Target, a TraR/DksA family transcriptional regulator from Solimonas terrae: MPQDLRRQLEAQQVQYRTRLEQLERDRRRQGVALSADFAEQAGERENDEVVDALSVGTQVALTQVDRALQRADAGLWGVCERCGRAIADARLRKMPEATRCTRCASRD

Starting binder, a nanobody numbered sequentially along its chain: QVQLVESGGGLVQAGGSLRLSCAASGSIFSFNESGWYRQAPGKQRELVAAILFGGAVVYADSVKGRFTLSRDNAKNTVYLQMNSLKPEDTAVYYCNVIGLEIYWGQGTQVTVSS

The predicted pose of the binder on its target:
Amino acid sequence: MPQDLRRQLEAQQVQYRTRLEQLERDRRRQGVALSADFAEQAGERENDEVVDALSVGTQVALTQVDRALQRADAGLWGVCERCGRAIADARLRKMPEATRCTRCASRD
Amino acid sequence: QVQLVESGGGLVQAGGSLRLSCAASGSIFSFNESGWYRQAPGKQRELVAAILFGGAVVYADSVKGRFTLSRDNAKNTVYLQMNSLKPEDTAVYYCNVIGLEIYWGQGTQVTVSS
């Protein structure tokens, strides 16, 4: 793995971890500050659903970055996890977290 | 916690064969990449063979045609069949699984005498 791409992935990893911590703090604060007013509780539930969706999306992104870094440490970065062929250099430059070549990625 | 246990290492003469086994606590091989790595004295750990998420197997150039990686999902075990062993194959052999984290076994010594 090129060092510049590794640094990019490590920076993304920190960013996603930090974002998840912020979302979890927001969830805990909402749980403590529940109001007795039913209309306000409904609004708070709507915000909880938005926070949950953002948490899932951020966790998926973090998982992909973590997997790419772990594969790099295992010497498998740039090897398609589906077919074992090399992932195109242009694809890896655009998406260093990629674990599948373009052909295998289009089958999903 | 996932635990990986390697076995099958030992002392063998050049040209001989060994079969390494890596047994897992739980059904982790079916859905994860796994493989064999080795570390010779004074060297860094290197990939020997890996089975990828899609089932394809990749080998280091130095072992192609001599080593065969296989997986038995029912037994939660991966194997490394090592044929035509050479003194340069002497190392501690580790198995791994790449899941949410990398899990490593404790290693098994392979020594190939001339």
């Amino acid at each position: 793995m090129p060092q510049d791409l590794r640094r990019q992935l490590e920076a993304q990893q920190v960013q996603y971890r930090t974002r998840l911590e912020q979302l979890e703090r927001d969830r805990r604060r909402q749980g403590v500050a529940l109001s007795a007013d039913f209309a306000e509780q409904a609004g708070e539930r709507e915000n909880d659903e938005v926070v949950d969706a953002l948490s899932v999306g951020t966790q998926v992104a973090l998982t992909q970055v973590d997997r790419a870094l772990q594969r790099a440490d295992a010497g498998l970065w740039g090897v398609c996890e589906r077919c074992g062929r090399a992932i195109a250099d242009a694809r890896l430059r655009k998406m260093p977290e990629a674990t599948r070549c373009t052909r295998c990625a289009s089958r999903d | 916690q996932v635990q990986l246990v390697e076995s099958g290492g030992g002392l063998v003469q050049a040209g001989g064969s060994l079969r390494l086994s890596c047994a897992a606590s739980g059904s982790i091989f079916s859905f994860n990449e796994s493989g064999w790595y080795r570390q010779a004295p004074g060297k860094q750990r290197e990939l020997v063979a890996a089975i990828l998420f899609g089932g394809a197997v990749v080998y280091a150039d130095s072992v192609k045609g001599r080593f065969t990686l296989s997986r038995d999902n029912a037994k939660n075990t991966v194997y490394l069949q090592m044929n035509s062993l050479k003194p340069e194959d002497t190392a501690v052999y580790y198995c791994n699984v790449i899941g949410l984290e990398i899990y490593w076994g404790q290693g098994t010594q392979v020594t190939v005498s001339s």

The site spans the target's helical R67, Q70, R71, D73 and A74 and its loop residues G75, L76 and V79 through G84. The binder's CDR1 faces the arginines, CDR2 the loop, and CDR3 the region around Q70. All structures and binding effects here are computed, not measured.

Each design modifies the running best, and its replacements carry forward only if it takes that place.

## Positions 33, 56 and 96

Does E33Y+A56D+N96V impair binding? Yes, predicted binding is severely impaired. Binder E33 forms salt bridges with target R67 and R71, A56 rests against target C83, and N96 grazes target A74. The variant has no reliable pose. Losing the salt bridges may contribute, but the three replacements cannot be separated.

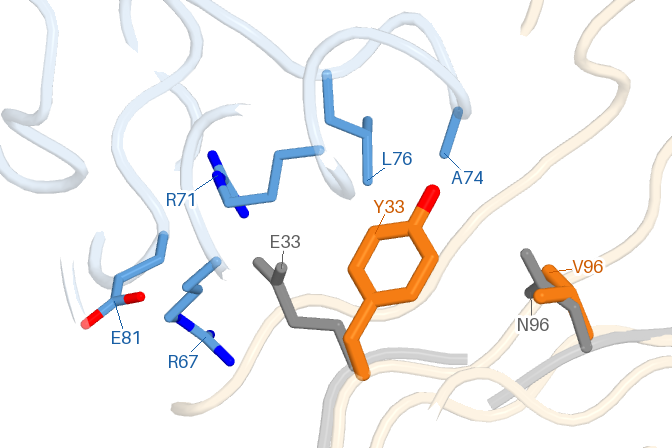
E33Y and N96V on the earlier pose near target R67, R71 and A74, with old side chains gray, new ones orange and target residues blue. Here and below, any dashes link polar atoms that lie close in one sampled model; the text goes by what most predictions agree on, which may be fewer bonds.

## Positions 33 and 102

Would E33L+I102L make a stronger or weaker binder? Much weaker, by prediction. Leucine cannot pair with the target's arginines, and I102L reshapes a side chain lying against target Q70. The model cannot place this variant with confidence, and the missing acid is again a suspect.

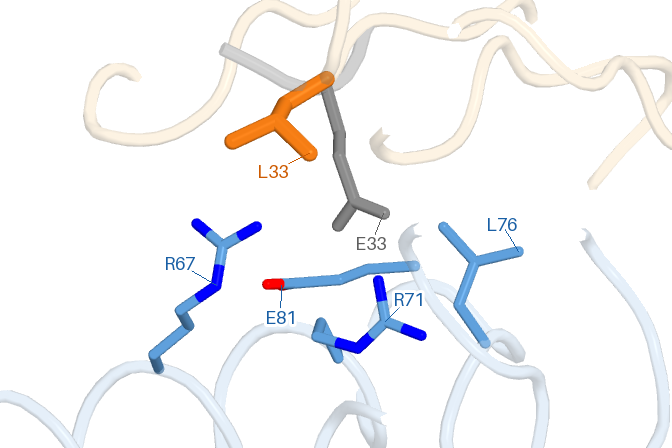
E33L on the earlier pose, near target R67, R71, L76 and E81.

## Positions 33 and 101

Does E33D+E101T bind better or worse than the running best? Worse, the prediction says. Aspartate keeps the charge with a shorter reach, while threonine removes an acid that only skims target Q70. With the pose uncertain, contacts cannot tell us which replacement matters.

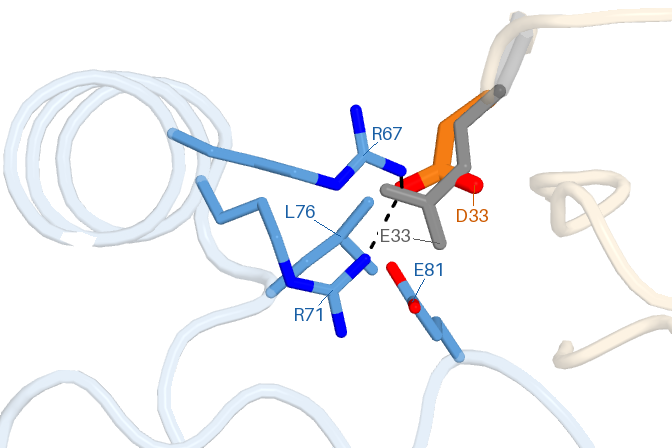
E33D with target R67, R71, L76 and E81.

## Positions 53, 99 and 100

Is it correct that F53P+G99S+L100I outperforms the running best? No, it is predicted to underperform badly. Binder F53 makes a backbone hydrogen bond with target E81, while G99 and L100 sit by target Q70. No dependable pose emerges. Proline restricts the backbone and lacks an amide hydrogen, so it may disrupt CDR2.

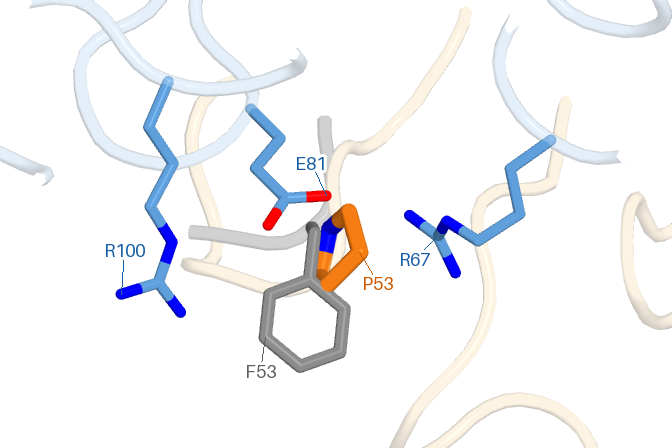
F53P with target R67, E81 and R100.

## Positions 58 and 100

Does V58I+L100I improve binding, or is it a liability? It improves predicted binding and becomes the running best. Like valine, I58 lightly brushes target L76, V79 and G84, and I100 keeps the backbone hydrogen bond to target Q70. These unchanged contacts do not explain the gain, though L100I now looks an unlikely cause of the previous loss.

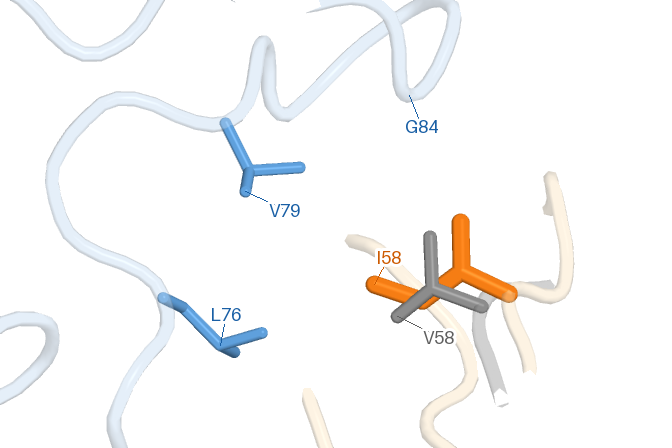
V58I with target L76, V79 and G84.

## Positions 33 and 101 again

Would skipping E33I+E101V mean missing a better binder? No, predicted binding declines steeply. Two binder acids become hydrophobic, and no trustworthy pose remains. E101 has little contact to lose, so the salt bridges from E33 to the target's arginines seem the likelier cost.

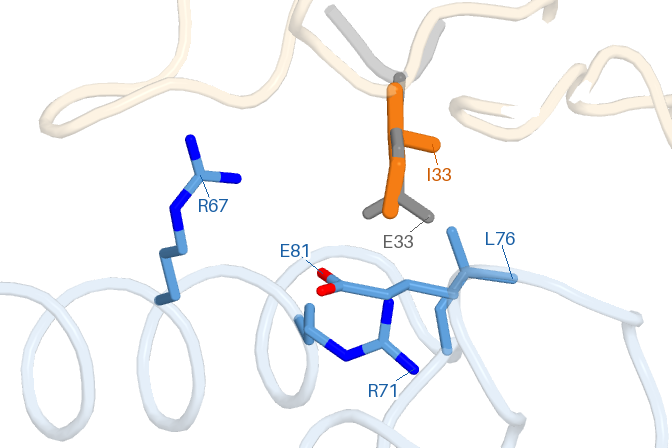
E33I with target R67, R71, L76 and E81.

## Positions 33, 52 and 102

Does E33W+L52S+I102E impair binding? Yes, heavily, in the model. Tryptophan removes the acid, serine gives up leucine's bulk against target L76 and E81, and glutamate puts charge where I102 now meets target A74. Any of these could hurt, and the pose is too uncertain to say which.

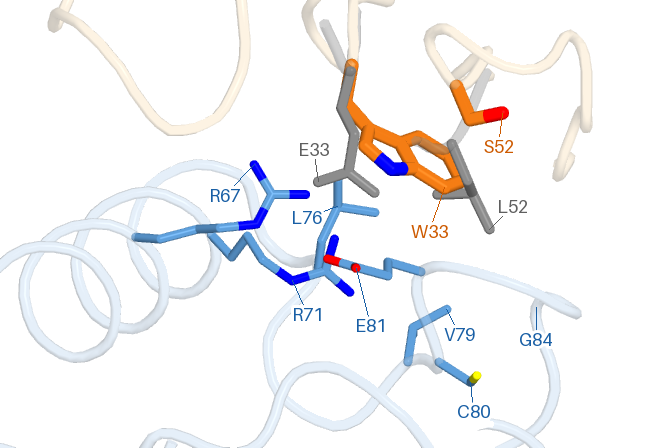
E33W and L52S on the earlier pose, near target R67, R71, L76 and E81.

## Positions 33 and 52

Would you call E33D+L52Y stronger or weaker? It is predicted to be stronger, and it becomes the running best. D33 keeps a salt bridge only with target R71. Where leucine touched target L76 and E81, Y52 also reaches R71 and V79 and hydrogen-bonds to the backbone of L76.

Nearby, binder L47 and A50 gain contact with target L76, and backbone bonding to target E81 shifts from binder F53 and G54 to G55 and A56. Tyrosine's broad ring and hydroxyl plausibly drive the gain, although neither replacement appears alone.

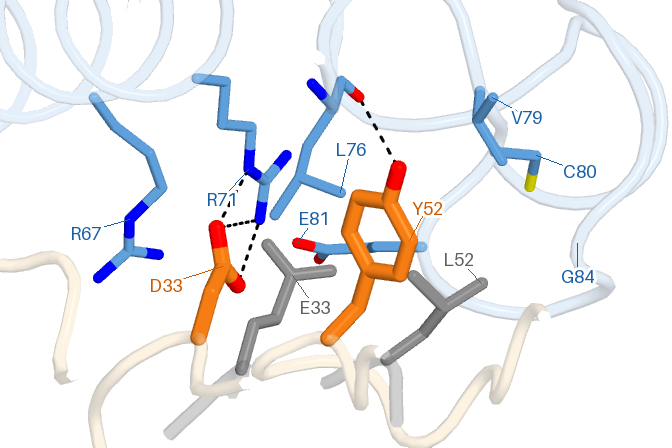
L52Y and E33D with target R67, R71, L76, V79 and E81.

## Positions 31 and 52

Does F31Q+Y52T bind better or worse than the running best? Far worse, as computed. Q31 loses phenylalanine's faint touch on target R67. T52 contacts target E81 and hydrogen-bonds to its backbone, but gives up R71, L76 and V79. Binder G55 and A56 lose their backbone bonds to E81, while G54 regains one. Threonine is probably too small to span the surface tyrosine covers.

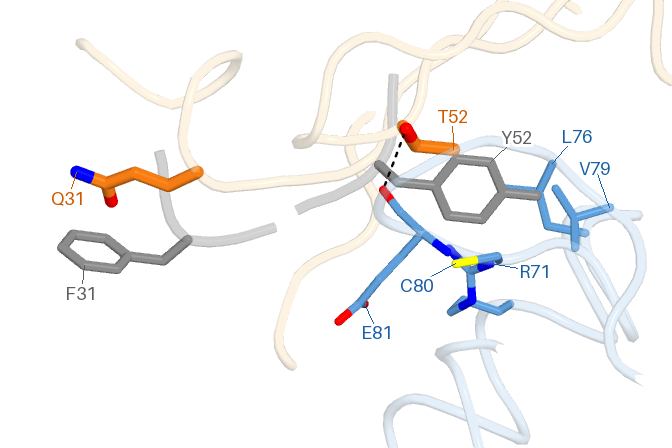
Y52T and F31Q with target R71, L76, V79 and E81.

## Positions 56 and 102

Is it correct that A56K+I102H outperforms the running best? No, its predicted binding falls far short. Binder A56 nestles against target E81 and R82, and I102 now lies against target D73 and A74. Lysine may crowd the loop or repel R82, and histidine is more polar than isoleucine. Without a credible pose, these remain guesses.

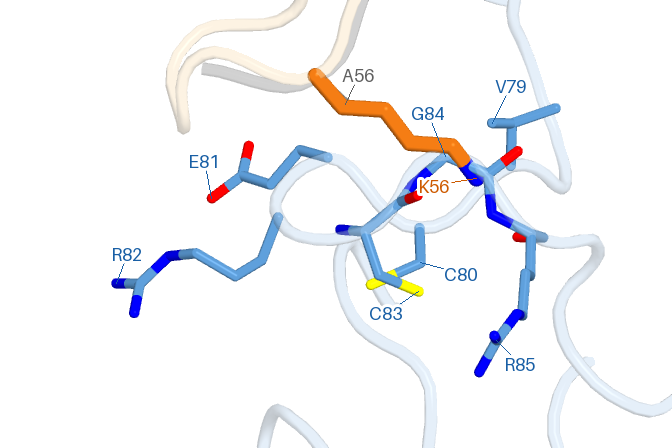
A56K on the earlier pose, near target E81, R82 and C83.

## Positions 54 and 102

Is G54D+I102V an improvement or a liability? A large predicted liability, with no settled pose. Binder G54 only skirts target E81 and R82, but aspartate could strain the CDR2 turn or repel E81. Valine also trims the side chain facing target D73 and A74.

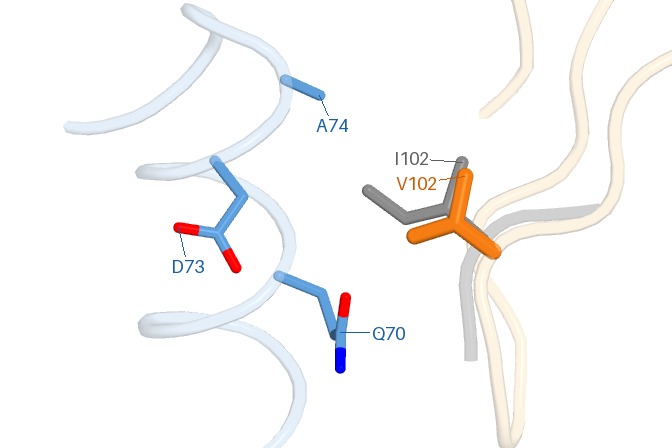
I102V on the earlier pose, near target Q70, D73 and A74.

## Positions 31, 53 and 99

Would skipping F31G+F53A+G99F mean missing a better binder? Yes, it is expected to bind better and becomes the running best. G31 makes no lasting contact, A53 gives up phenylalanine's packing against target R67, and F99 only grazes target Q70, as glycine did.

Elsewhere, binder I98 trades target A74 for R71, and I102 returns to target Q70. CDR3 may be better seated, but the contacts credit no single replacement.

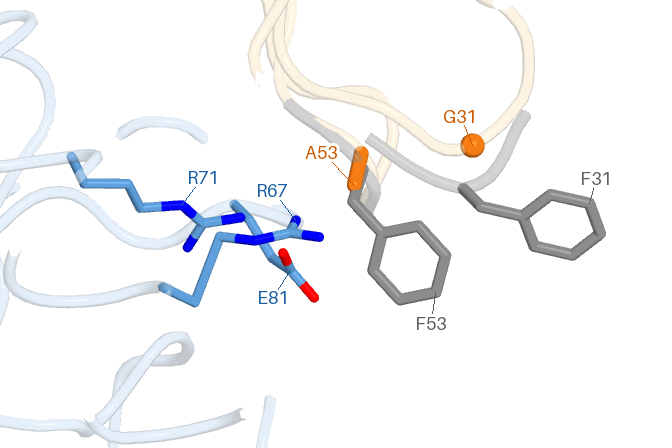
F53A and F31G with target R67, R71 and E81.

## Positions 33, 52 and 100

Does D33A+Y52R+I100M impair binding? Yes, the computed loss is large. Alanine cannot keep the salt bridge to target R71, and arginine replaces tyrosine's ring with a positive charge near that same residue. Methionine could in principle retain the backbone bond to target Q70, so the first two are likelier causes, though the pose is unresolved.

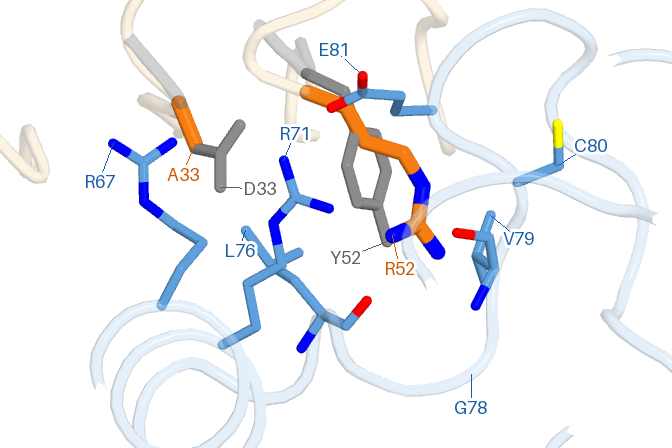
Y52R and D33A on the earlier pose, near target R71, L76 and E81.

## Positions 58 and 99

Would I58M+F99T be stronger or weaker? Weaker, in the model. M58 brushes target L76 but no longer V79 or G84, and T99 still skims target Q70. Binder N32 gains a hydrogen bond to target R67, while I98 leaves target R71 for A74 and L76. A new hydrogen bond need not mean a better design.

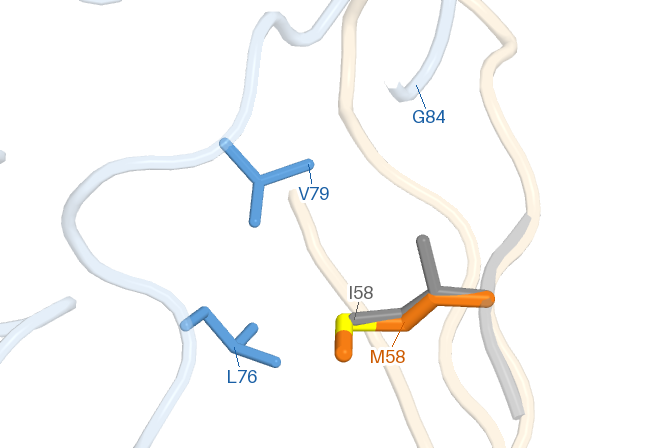
I58M with target L76, V79 and G84.

## Positions 32, 52 and 54

Does N32Y+Y52I+G54N bind better or worse than the running best? Much worse, by prediction, and the pose is doubtful. Isoleucine lacks tyrosine's reach and its hydroxyl for bonding to target L76. The other replacements add bulk near target R67 and E81, so they may share the blame.

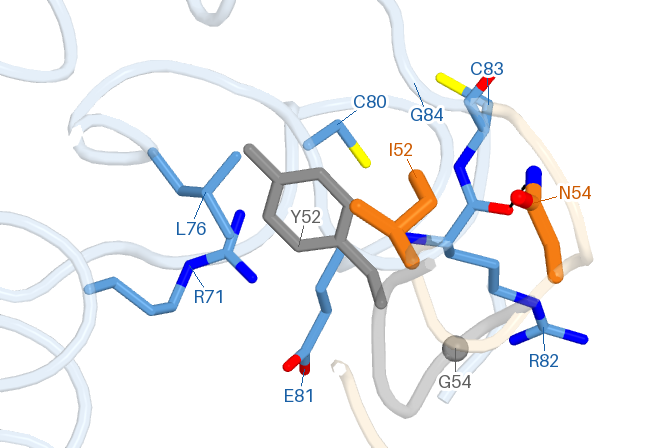
Y52I and G54N with target R71, L76, E81 and R82.

## Positions 53 and 99

Is it correct that A53Y+F99L outperforms the running best? No, it is modelled to underperform. Y53 touches target R67, R71 and E81 as lightly as alanine does. L99 adds a backbone hydrogen bond to target Q70, yet binder I98 loses target R71 and I102 moves from Q70 to D73. Both replacements of F99 thus accompany the loss of I98's contact with R71, hinting that phenylalanine helps position CDR3.

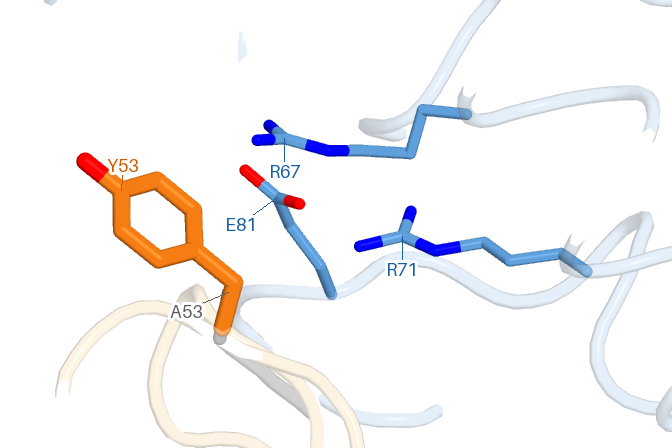
A53Y with target R67, R71 and E81.

## Positions 58 and 100 again

Does I58V+I100T improve binding, or is it a liability? Neither; it is predicted to be about neutral, and the running best stays. V58 loses a faint contact with target L76, while T100 preserves the bond to target Q70. That bond uses the binder's backbone, which may explain the tolerance.

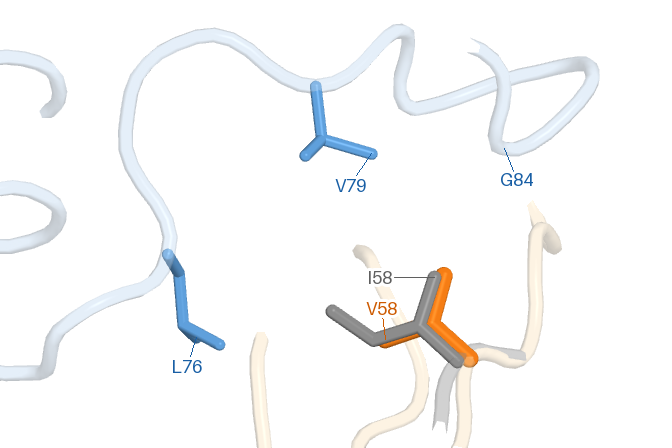
I58V with target L76, V79 and G84.

## What the target wants

The best design carries F31G+E33D+L52Y+F53A+V58I+G99F+L100I and is predicted to bind far better than the start, with a confidently modelled interface.

Its sequence: QVQLVESGGGLVQAGGSLRLSCAASGSIFSGNDSGWYRQAPGKQRELVAAIYAGGAVIYADSVKGRFTLSRDNAKNTVYLQMNSLKPEDTAVYYCNVIFIEIYWGQGTQVTVSS

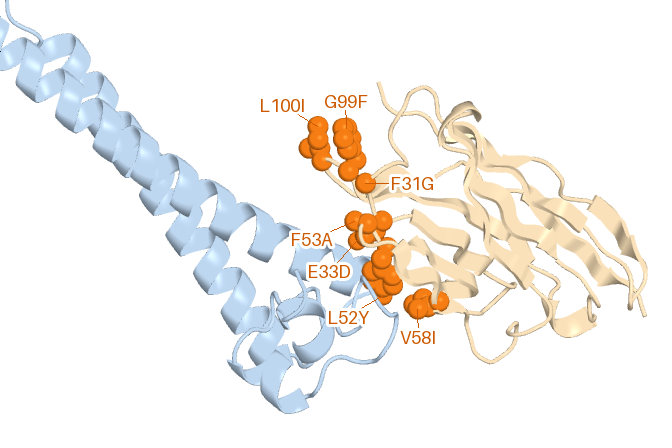
The final complex, with the target pale blue, the binder pale orange and changed side chains as orange spheres.

The predictions favor an acid at binder position 33 to pair with target R71, and tyrosine at 52 to cover target R71, L76, V79 and E81. They favor a compact CDR2, with G54 retained and G55 and A56 bonding backbone to backbone with target E81. Binder Y37, L47 and A50 supply hydrophobic surface for target A74 and L76, and Y37 also hydrogen-bonds to the backbone of A74.

In CDR3, the favored arrangement has I98 and I102 against target Q70, with I98 also reaching R71 and F99 alongside. Binder position 100 bonds to Q70 through its backbone as leucine, isoleucine or threonine.

The predictions argue against removing the acid at 33, shrinking or charging 52, placing proline at 53, and replacing 54, 56 or 102. Every design combines replacements, so each preference is an inference.